Interviewer: The target is a universal stress protein from Halorussus.

Target sequence: MNVLIPVRFPLTDRNKRALERALSLIDDDPMALVTVLHLNSYPDDERVTRRDLRTVVEREYGDVRADYITRDGFLIEEAVLEEASREEITHVVISEARRRKWVDSLLELLDVSVDIESYLRANLDIELVVVP

Starting minibinder: MKKKVSKKDKKLIKEAKDGWRKFAKMVAFNGEPTEEQEKYGKAVVKLLKKLKSLSKKEQAEEIRKFLEKMEWEEDN

The predicted pose of the binder on its target:
């Protein structure tokens, strides 16, 4: 079992809940691990490294069975799909989107559809876990 | 009779909305906007609602006013 989870840097409260779910999925299997993914969306300034990710995760949760990866790009859903295509990845864990009303209004007024869960369910062949 | 919208006005409207679409996608993914992002986003929502009843020429003018105001606030 290898559980892919995308996170922000530093970890948000929603990231922490999702990461705790991912860690609980692997708790009973010593061969299982979590793969923590961060997307660096802008070039050059304050780029997050794999070591930076490890540092914040270990500060919060101690020594955990995890790999850390970073990618460059703008669209998290594309980065998740690319990483999830690896044969080793068996699950994807994401936070449920809970948007404030003004964000929903903004998306509607701009005629933009952003539903990462629906996009991933349509394109993933592996299990998707959505954490409230 | 049809009023012709200037190329400059069309470009301004398109570029502003494209930037706002990128902003909207970013905040929707994270789900935890900062106070500054929330203030800005609510101002953009208010502007976009106003634009719905305006001609393209009027939309471009309102967008110019909005962007000028944001530049002043950044300088202070």
């Amino acid at each position: 079992m290898n559980v892919l989870i995308p996170v922000r840097f530093p970890l948000t409260d929603r990231n922490k809940r999702a990461l705790e779910r991912a860690l609980s999925l692997i708790d009973d299997d010593p061969m299982a691990l979590v793969t923590v993914l961060h997307l660096n969306s802008y070039p050059d300034d304050e780029r997050v490294t794999r070591r930076d990710l490890r540092t914040v995760v270990e500060r919060e949760y101690g020594d955990v069975r995890a790999d850390y990866i970073t990618r460059d790009g703008f669209l998290i859903e594309e980065a998740v799909l690319e990483e999830a295509s690896r044969e080793e990845i068996t699950h994807v864990v994401i936070s449920e989107a809970r948007r404030r009303k003004w964000v929903d209004s903004l998306l509607e007024l701009l005629d933009v559809s952003v539903d990462i869960e629906s996009y991933l369910r349509a394109n993933l062949d592996i299990e998707l876990v959505v954490v409230p | 009779m049809k009023k012709k919208v200037s190329k400059k006005d069309k470009k301004l409207i398109k570029e502003a909305k494209d930037g706002w679409r990128k902003f909207a996608k970013m905040v929707a993914f994270n789900g935890e906007p900062t106070e500054e992002q929330e203030k800005y986003g609510k101002a953009v929502v208010k502007l976009l609602k106003k634009l719905k009843s305006l001609s393209k020429k009027e939309q471009a003018e309102e967008i110019r006013k909005f962007l000028e105001k944001m530049e002043w606030e950044e300088d202070n």

Designer: All structures and binding effects here are computed predictions that only experiments could confirm.

Interviewer: What happens with R21K, K25R and K42T in the binder?

Designer: Predicted affinity stays about level, so the starting design remains the parent sequence. In helix 1, R25 adds a salt bridge to target E77 and packing against L75, but K21 loses arginine's hydrogen bond to the target's L110 backbone. In helix 2, T42 still touches target W102. The gains and the loss may cancel.

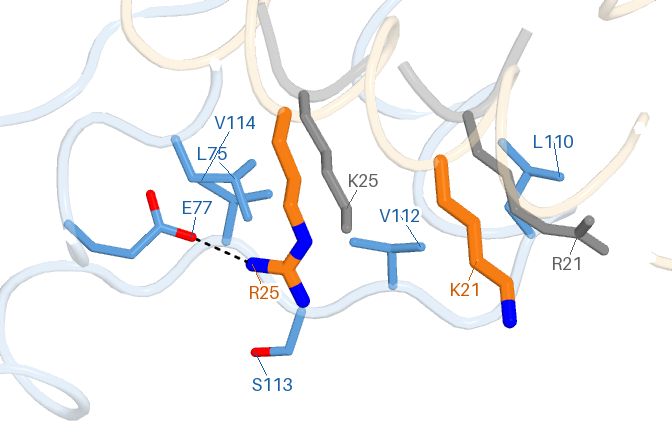
K25R and R21K near target L75, E77, L110 and V112, with old side chains gray, new ones orange and target residues blue. Here and below, any dashes link polar atoms that lie close in one sampled model; the description keeps to bonds found in a majority of the models.

Interviewer: How about K17I, R21I and V44F?

Designer: The modelled interface deteriorates. In the parent sequence, K17 and R21 lie against target L110, and V44 meets target L106. Isoleucine's side chain cannot replace arginine's hydrogen bond, which may matter, but the mutant has no reliable binding pose to inspect.

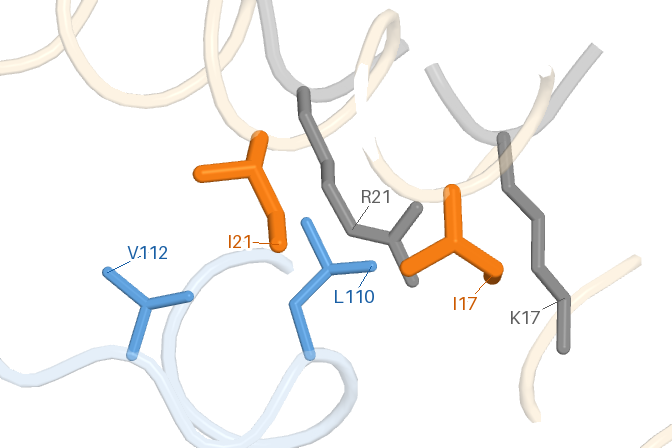
R21I and K17I beside target L110 and V112.

Interviewer: What do F29Y, E32R and L48K do?

Designer: Predicted affinity falls, and the binder's placement becomes uncertain. Originally F29 sits against target I76 and I116, loop residue E32 against target T12 and R14, and L48 against target L109 and L110. Putting a charged lysine beside those leucines is one plausible cost.

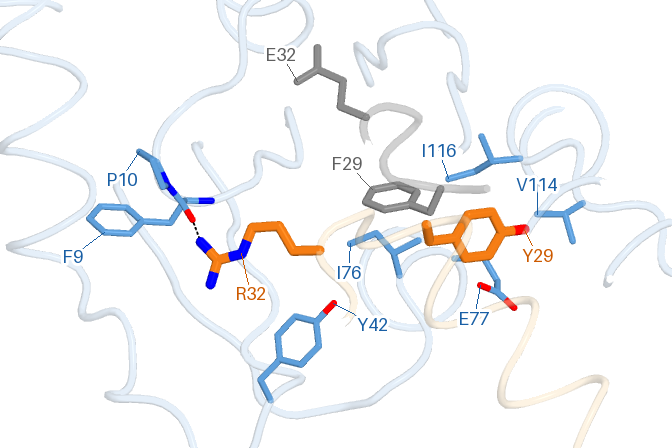
F29Y and E32R with target Y42, I76, E77 and I116.

Interviewer: And E38Q, K42R and V45I, all in helix 2?

Designer: There is little change in predicted affinity, and the substitutions are dropped. Q38 trades a salt bridge with target R100 for a hydrogen bond to W102. R42 keeps touching that tryptophan, while I45 reaches it, leaves target S105 and retains L106 and L109. These conservative changes seem to cover the same surface about equally well.

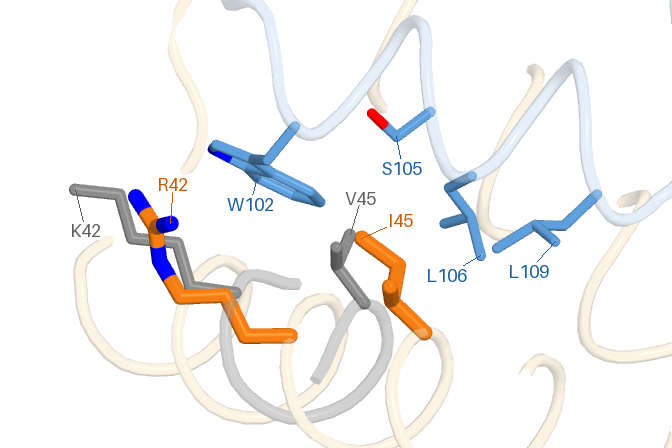
V45I and K42R alongside target W102, S105, L106 and L109.

Interviewer: Suppose the mutant carries A24Y, K25V and Q37L.

Designer: Then predicted affinity falls. A24 normally rests on target L106, K25 lies along target V112 and V114, and Q37 only grazes target W102. Tyrosine may be too large for alanine's space, though without a dependable pose that remains a guess.

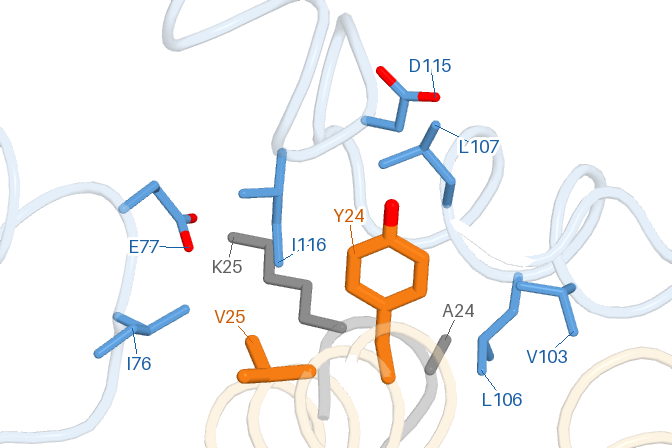
A24Y and K25V amid target E77, V103, L106 and L107.

Interviewer: What follows from F23L, V44Y and K52R?

Designer: The modelled interface deteriorates sharply. In the parent sequence, F23 contacts target W102 and L106, V44 also meets L106, and K52 touches target L109. A bulky, polar-tipped tyrosine might fit poorly where valine sits, but the new contacts are too uncertain to assign blame.

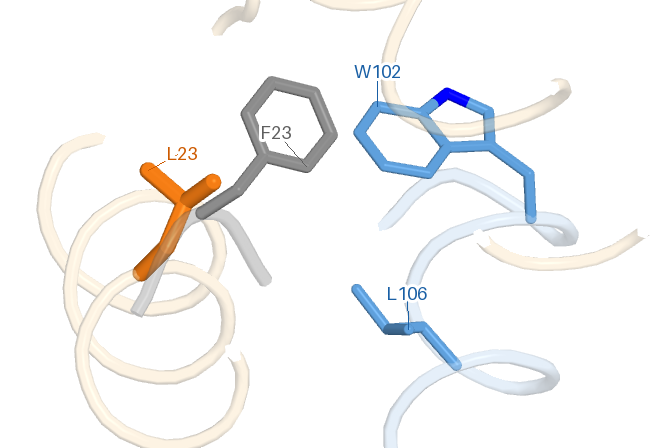
F23L next to target W102 and L106.

Interviewer: How does the mutant with K22Q, N30L and Q37M fare?

Designer: Predicted affinity holds roughly steady, so the parent sequence stays. Q22 adds target L75 to its contact with F74. In the loop, L30 adds target P6 to its contact with R8, and M37 also reaches that arginine. Binder F29 picks up target L120. The extra packing brings no evident benefit, which the contacts alone do not explain.

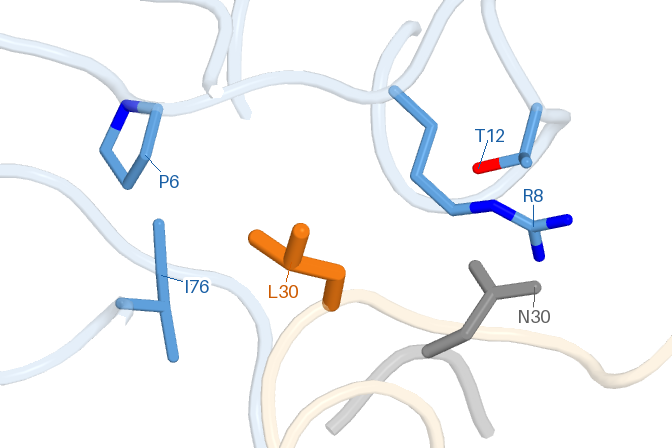
N30L with target P6, R8, T12 and I76.

Interviewer: What about W20F, F29V and G41L?

Designer: The modelled interface deteriorates, with no trustworthy bound arrangement. Shrinking W20 and F29 could weaken their packing against target L110 and target I76 and I116, respectively. Leucine also adds bulk where G41 just brushes target W102.

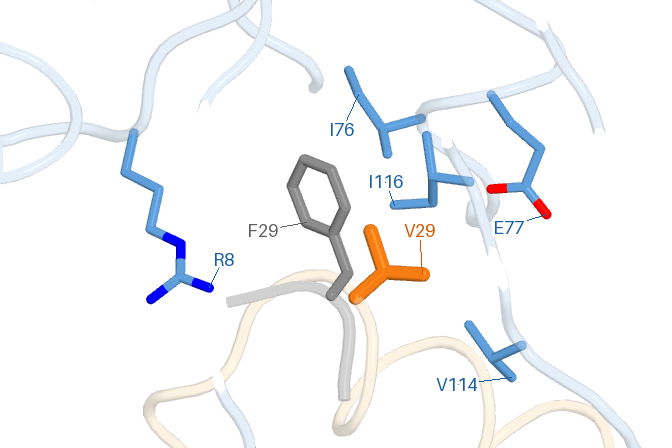
F29V near target I76, E77, V114 and I116.

Interviewer: And K22L, K25R and F29N, all in helix 1?

Designer: Predicted affinity rises greatly, and this mutant becomes the parent sequence. L22 covers target F74 and L75, where lysine meets only F74. R25 forms salt bridges with target E77 and E78. N29 gives up phenylalanine's packing against target I76 but hydrogen-bonds to E77 and the I116 backbone. Nearby, binder M26 gains target F74, and N30 leaves target R8 to bond with the backbone of F74 and I76, although binder F23 and A28 each lose some packing.

K25R brings no net gain with its earlier partners, so context seems to matter. Arginine and asparagine may work together on the acidic patch while leucine covers the greasy one beside it.

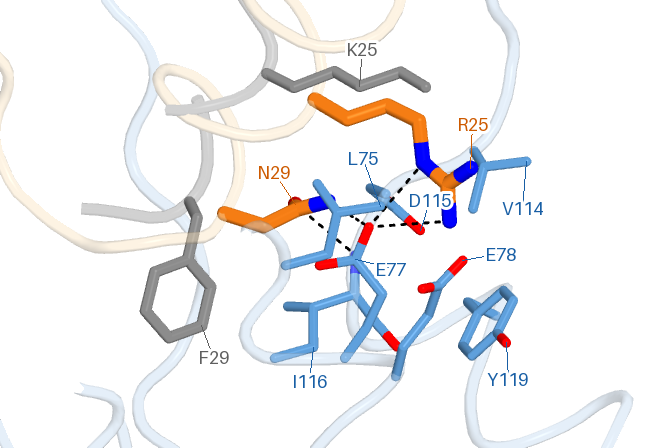
K25R and F29N facing target L75, E77, E78 and I116.

Interviewer: From that parent sequence, what do R21V, A24V and A28E give?

Designer: A steep fall in predicted affinity. V21 keeps its packing but loses the hydrogen bond to the target's L110 backbone. V24 adds target L107, while E28 leaves that leucine for a salt bridge with target R99. Binder R25 also loses target E78 and V112, and V27 loses target V103. Larger residues at the alanine positions may disturb how helix 1 sits.

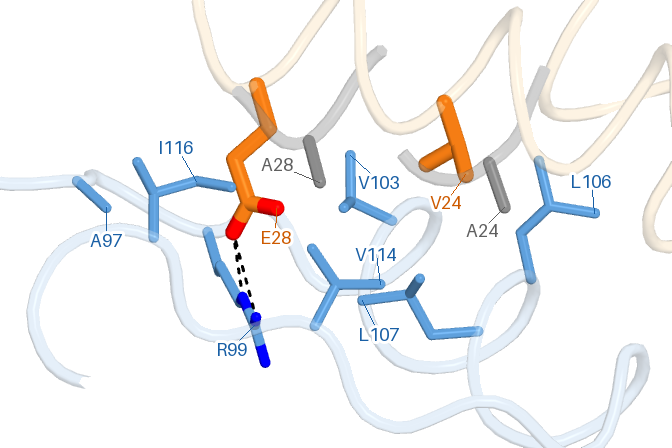
A28E and A24V among target R99, V103, L106 and L107.

Interviewer: What is the effect of A24E, E32A and K42A?

Designer: The modelled interface deteriorates badly, and no pose is convincing. Glutamate puts a charge where A24 meets the hydrophobic target L106, which is probably costly. The new alanines also remove the side chains behind E32's salt bridge to target R100 and K42's packing against target W102.

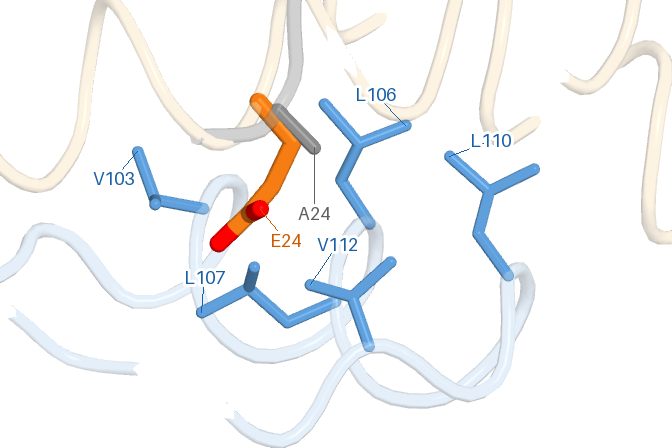
A24E, overlaid on the parent sequence's pose, with target V103, L106, L107 and L110.

Interviewer: What if A24E comes with L22P and Q37L?

Designer: Predicted affinity again falls a long way, with the binding mode unresolved. Besides the charge near target L106, proline replaces the leucine that covers target F74 and L75. Lacking a backbone NH, it may also distort helix 1. The part played by Q37L, at the fringe of target W102, is unclear.

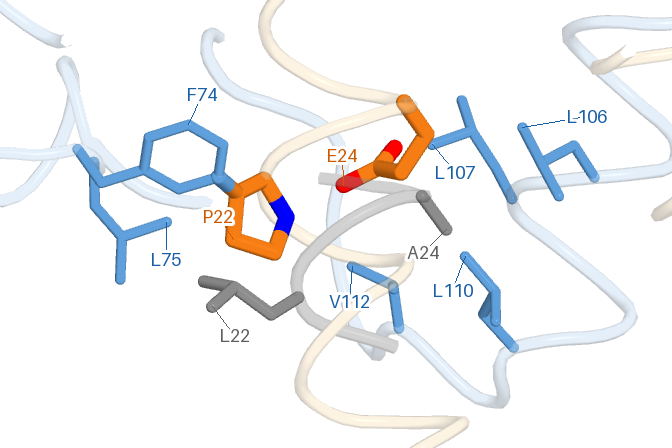
A24E and L22P with target F74, L75, L106 and L107.

Interviewer: How do M26I, E38H and K42W compare?

Designer: The modelled interface deteriorates. I26 retains target F74, W42 retains target W102, and binder F23 regains that same tryptophan. H38 hydrogen-bonds to it but gives up the salt bridge with target R100. The earlier mutant containing E38Q tolerates losing that bridge, so the contacts do not fully account for this result.

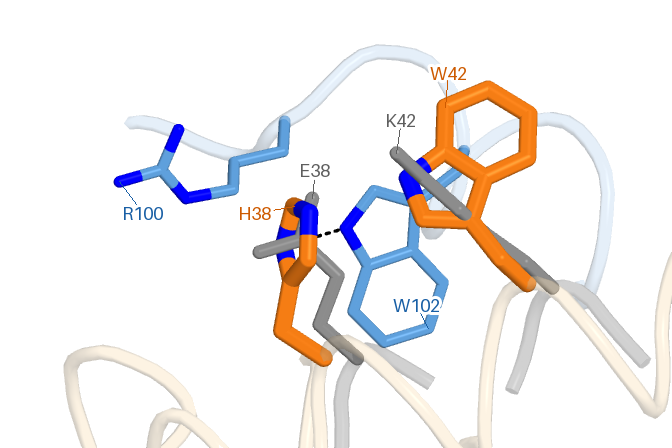
E38H and K42W beside target R100 and W102.

Interviewer: Take Q37V, G41F and L48Y in helix 2.

Designer: Predicted affinity falls sharply. V37 remains marginal, F41 now presses against target W102 and L106, and Y48 keeps target L109 and L110. Despite small gains elsewhere, helix 1 loses packing: binder R21, F23 and V27 let go of target L110, L106 and W102, respectively. Added bulk on one helix may be displacing the other.

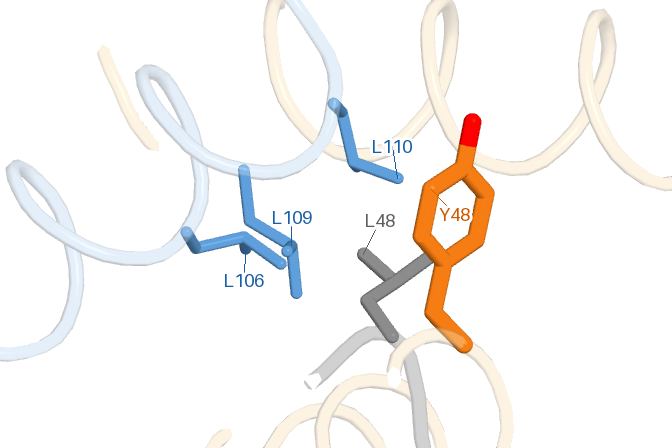
L48Y alongside target L106, L109 and L110.

Interviewer: Where do W20Y, N29L and K42R lead?

Designer: The modelled interface deteriorates severely. Y20 still meets target L110. L29 fits against target E77, V114 and I116 but cannot make asparagine's hydrogen bonds, and binder R25 loses its bridge to target E78. R42 keeps target W102 while bringing its positive charge near R100. Lost polar pairing and repulsion could both contribute.

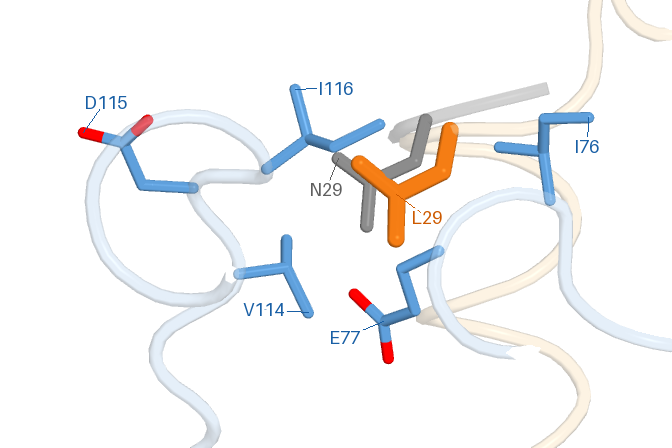
N29L near target E77, V114 and I116.

Interviewer: What about R25L, M26A and A28R?

Designer: Predicted affinity falls heavily. L25 keeps target L75 but forfeits the bridges to E77 and E78, and A26 shifts from target F74 to Y42. R28 makes its own bridge to target E77 and a backbone hydrogen bond to R8, while binder N29 leaves E77 for other partners. Arginine at 28 apparently cannot stand in for the network around R25 and N29.

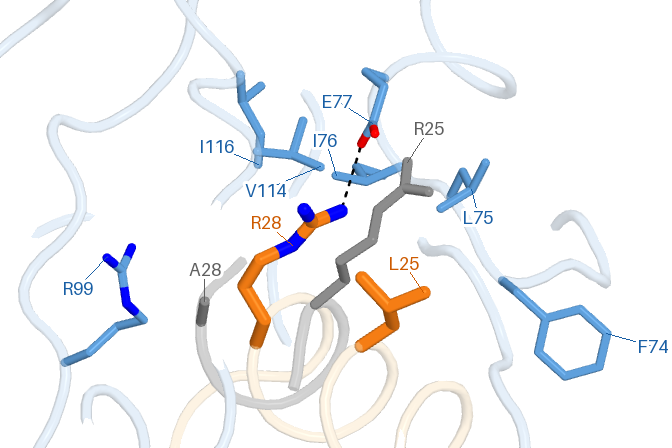
A28R and R25L amid target F74, L75, E77 and I116.

Interviewer: And F23L, G31P and Q37E?

Designer: The modelled interface improves, making this the parent sequence. Where Q37 hardly reaches target W102, E37 forms a salt bridge with target R8 and a hydrogen bond with Y42. The P31 backbone also hydrogen-bonds to target R8, which glycine only skims, and proline may stiffen the loop. L23 has less contact with target L106 than phenylalanine does. Binder N30 loses its bonds to the target's F74 and I76 backbone, and E32 its bridge to target R100. The new anchoring around R8 and Y42 plausibly outweighs those losses, though no substitution is isolated.

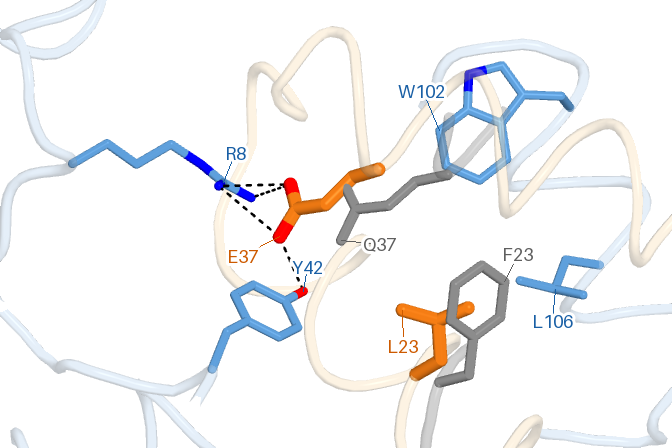
Q37E and F23L with target R8, Y42, W102 and L106.

Interviewer: Which design comes out best overall?

Designer: That one, carrying K22L, F23L, K25R, F29N, G31P and Q37E. Its predicted affinity is far above the starting design's, and its interface is modelled with confidence.

Final sequence: MKKKVSKKDKKLIKEAKDGWRLLARMVANNPEPTEEEEKYGKAVVKLLKKLKSLSKKEQAEEIRKFLEKMEWEEDN

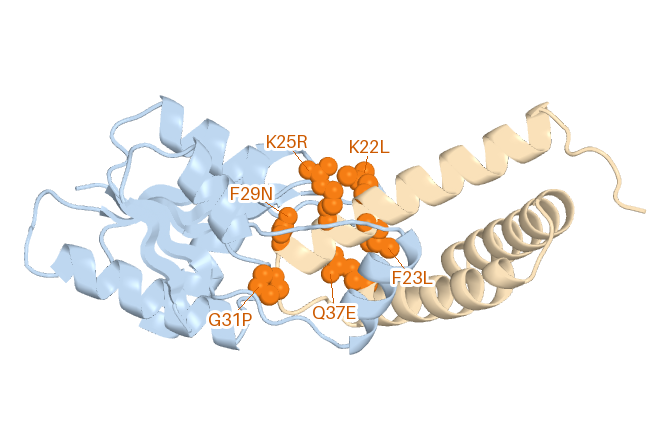
The whole final complex, with the target pale blue, the binder pale orange and side chains that differ from the start as orange spheres.

Interviewer: So what does this target want from a binder?

Designer: The predictions favor a snug hydrophobic face with specific polar anchors. Binder W20, A24, V27, A28, V44, V45 and L48 cover the target helix running from W102 to L110, and R21 hydrogen-bonds to the backbone at its end. Binder L22 and M26 supply nonpolar cover for the target's F74 and L75 patch.

For the target's acidic E77 and E78, they favor arginine at binder position 25, with asparagine at 29 donating a hydrogen bond. Glutamates at 37 and 38 pair with target R8 and R100, respectively, and the binder loop around P31 offers its backbone to R8. Conservative changes at 38, 42 and 45 appear tolerable in the starting design.

The predictions disfavor mutants with large or charged residues at 24 and 28, added bulk at 41 and 44, lysine or tyrosine at 48, proline within helix 1, or aliphatic replacements for R21, R25 and N29. Because the substitutions always come in groups, each of these preferences is an inference.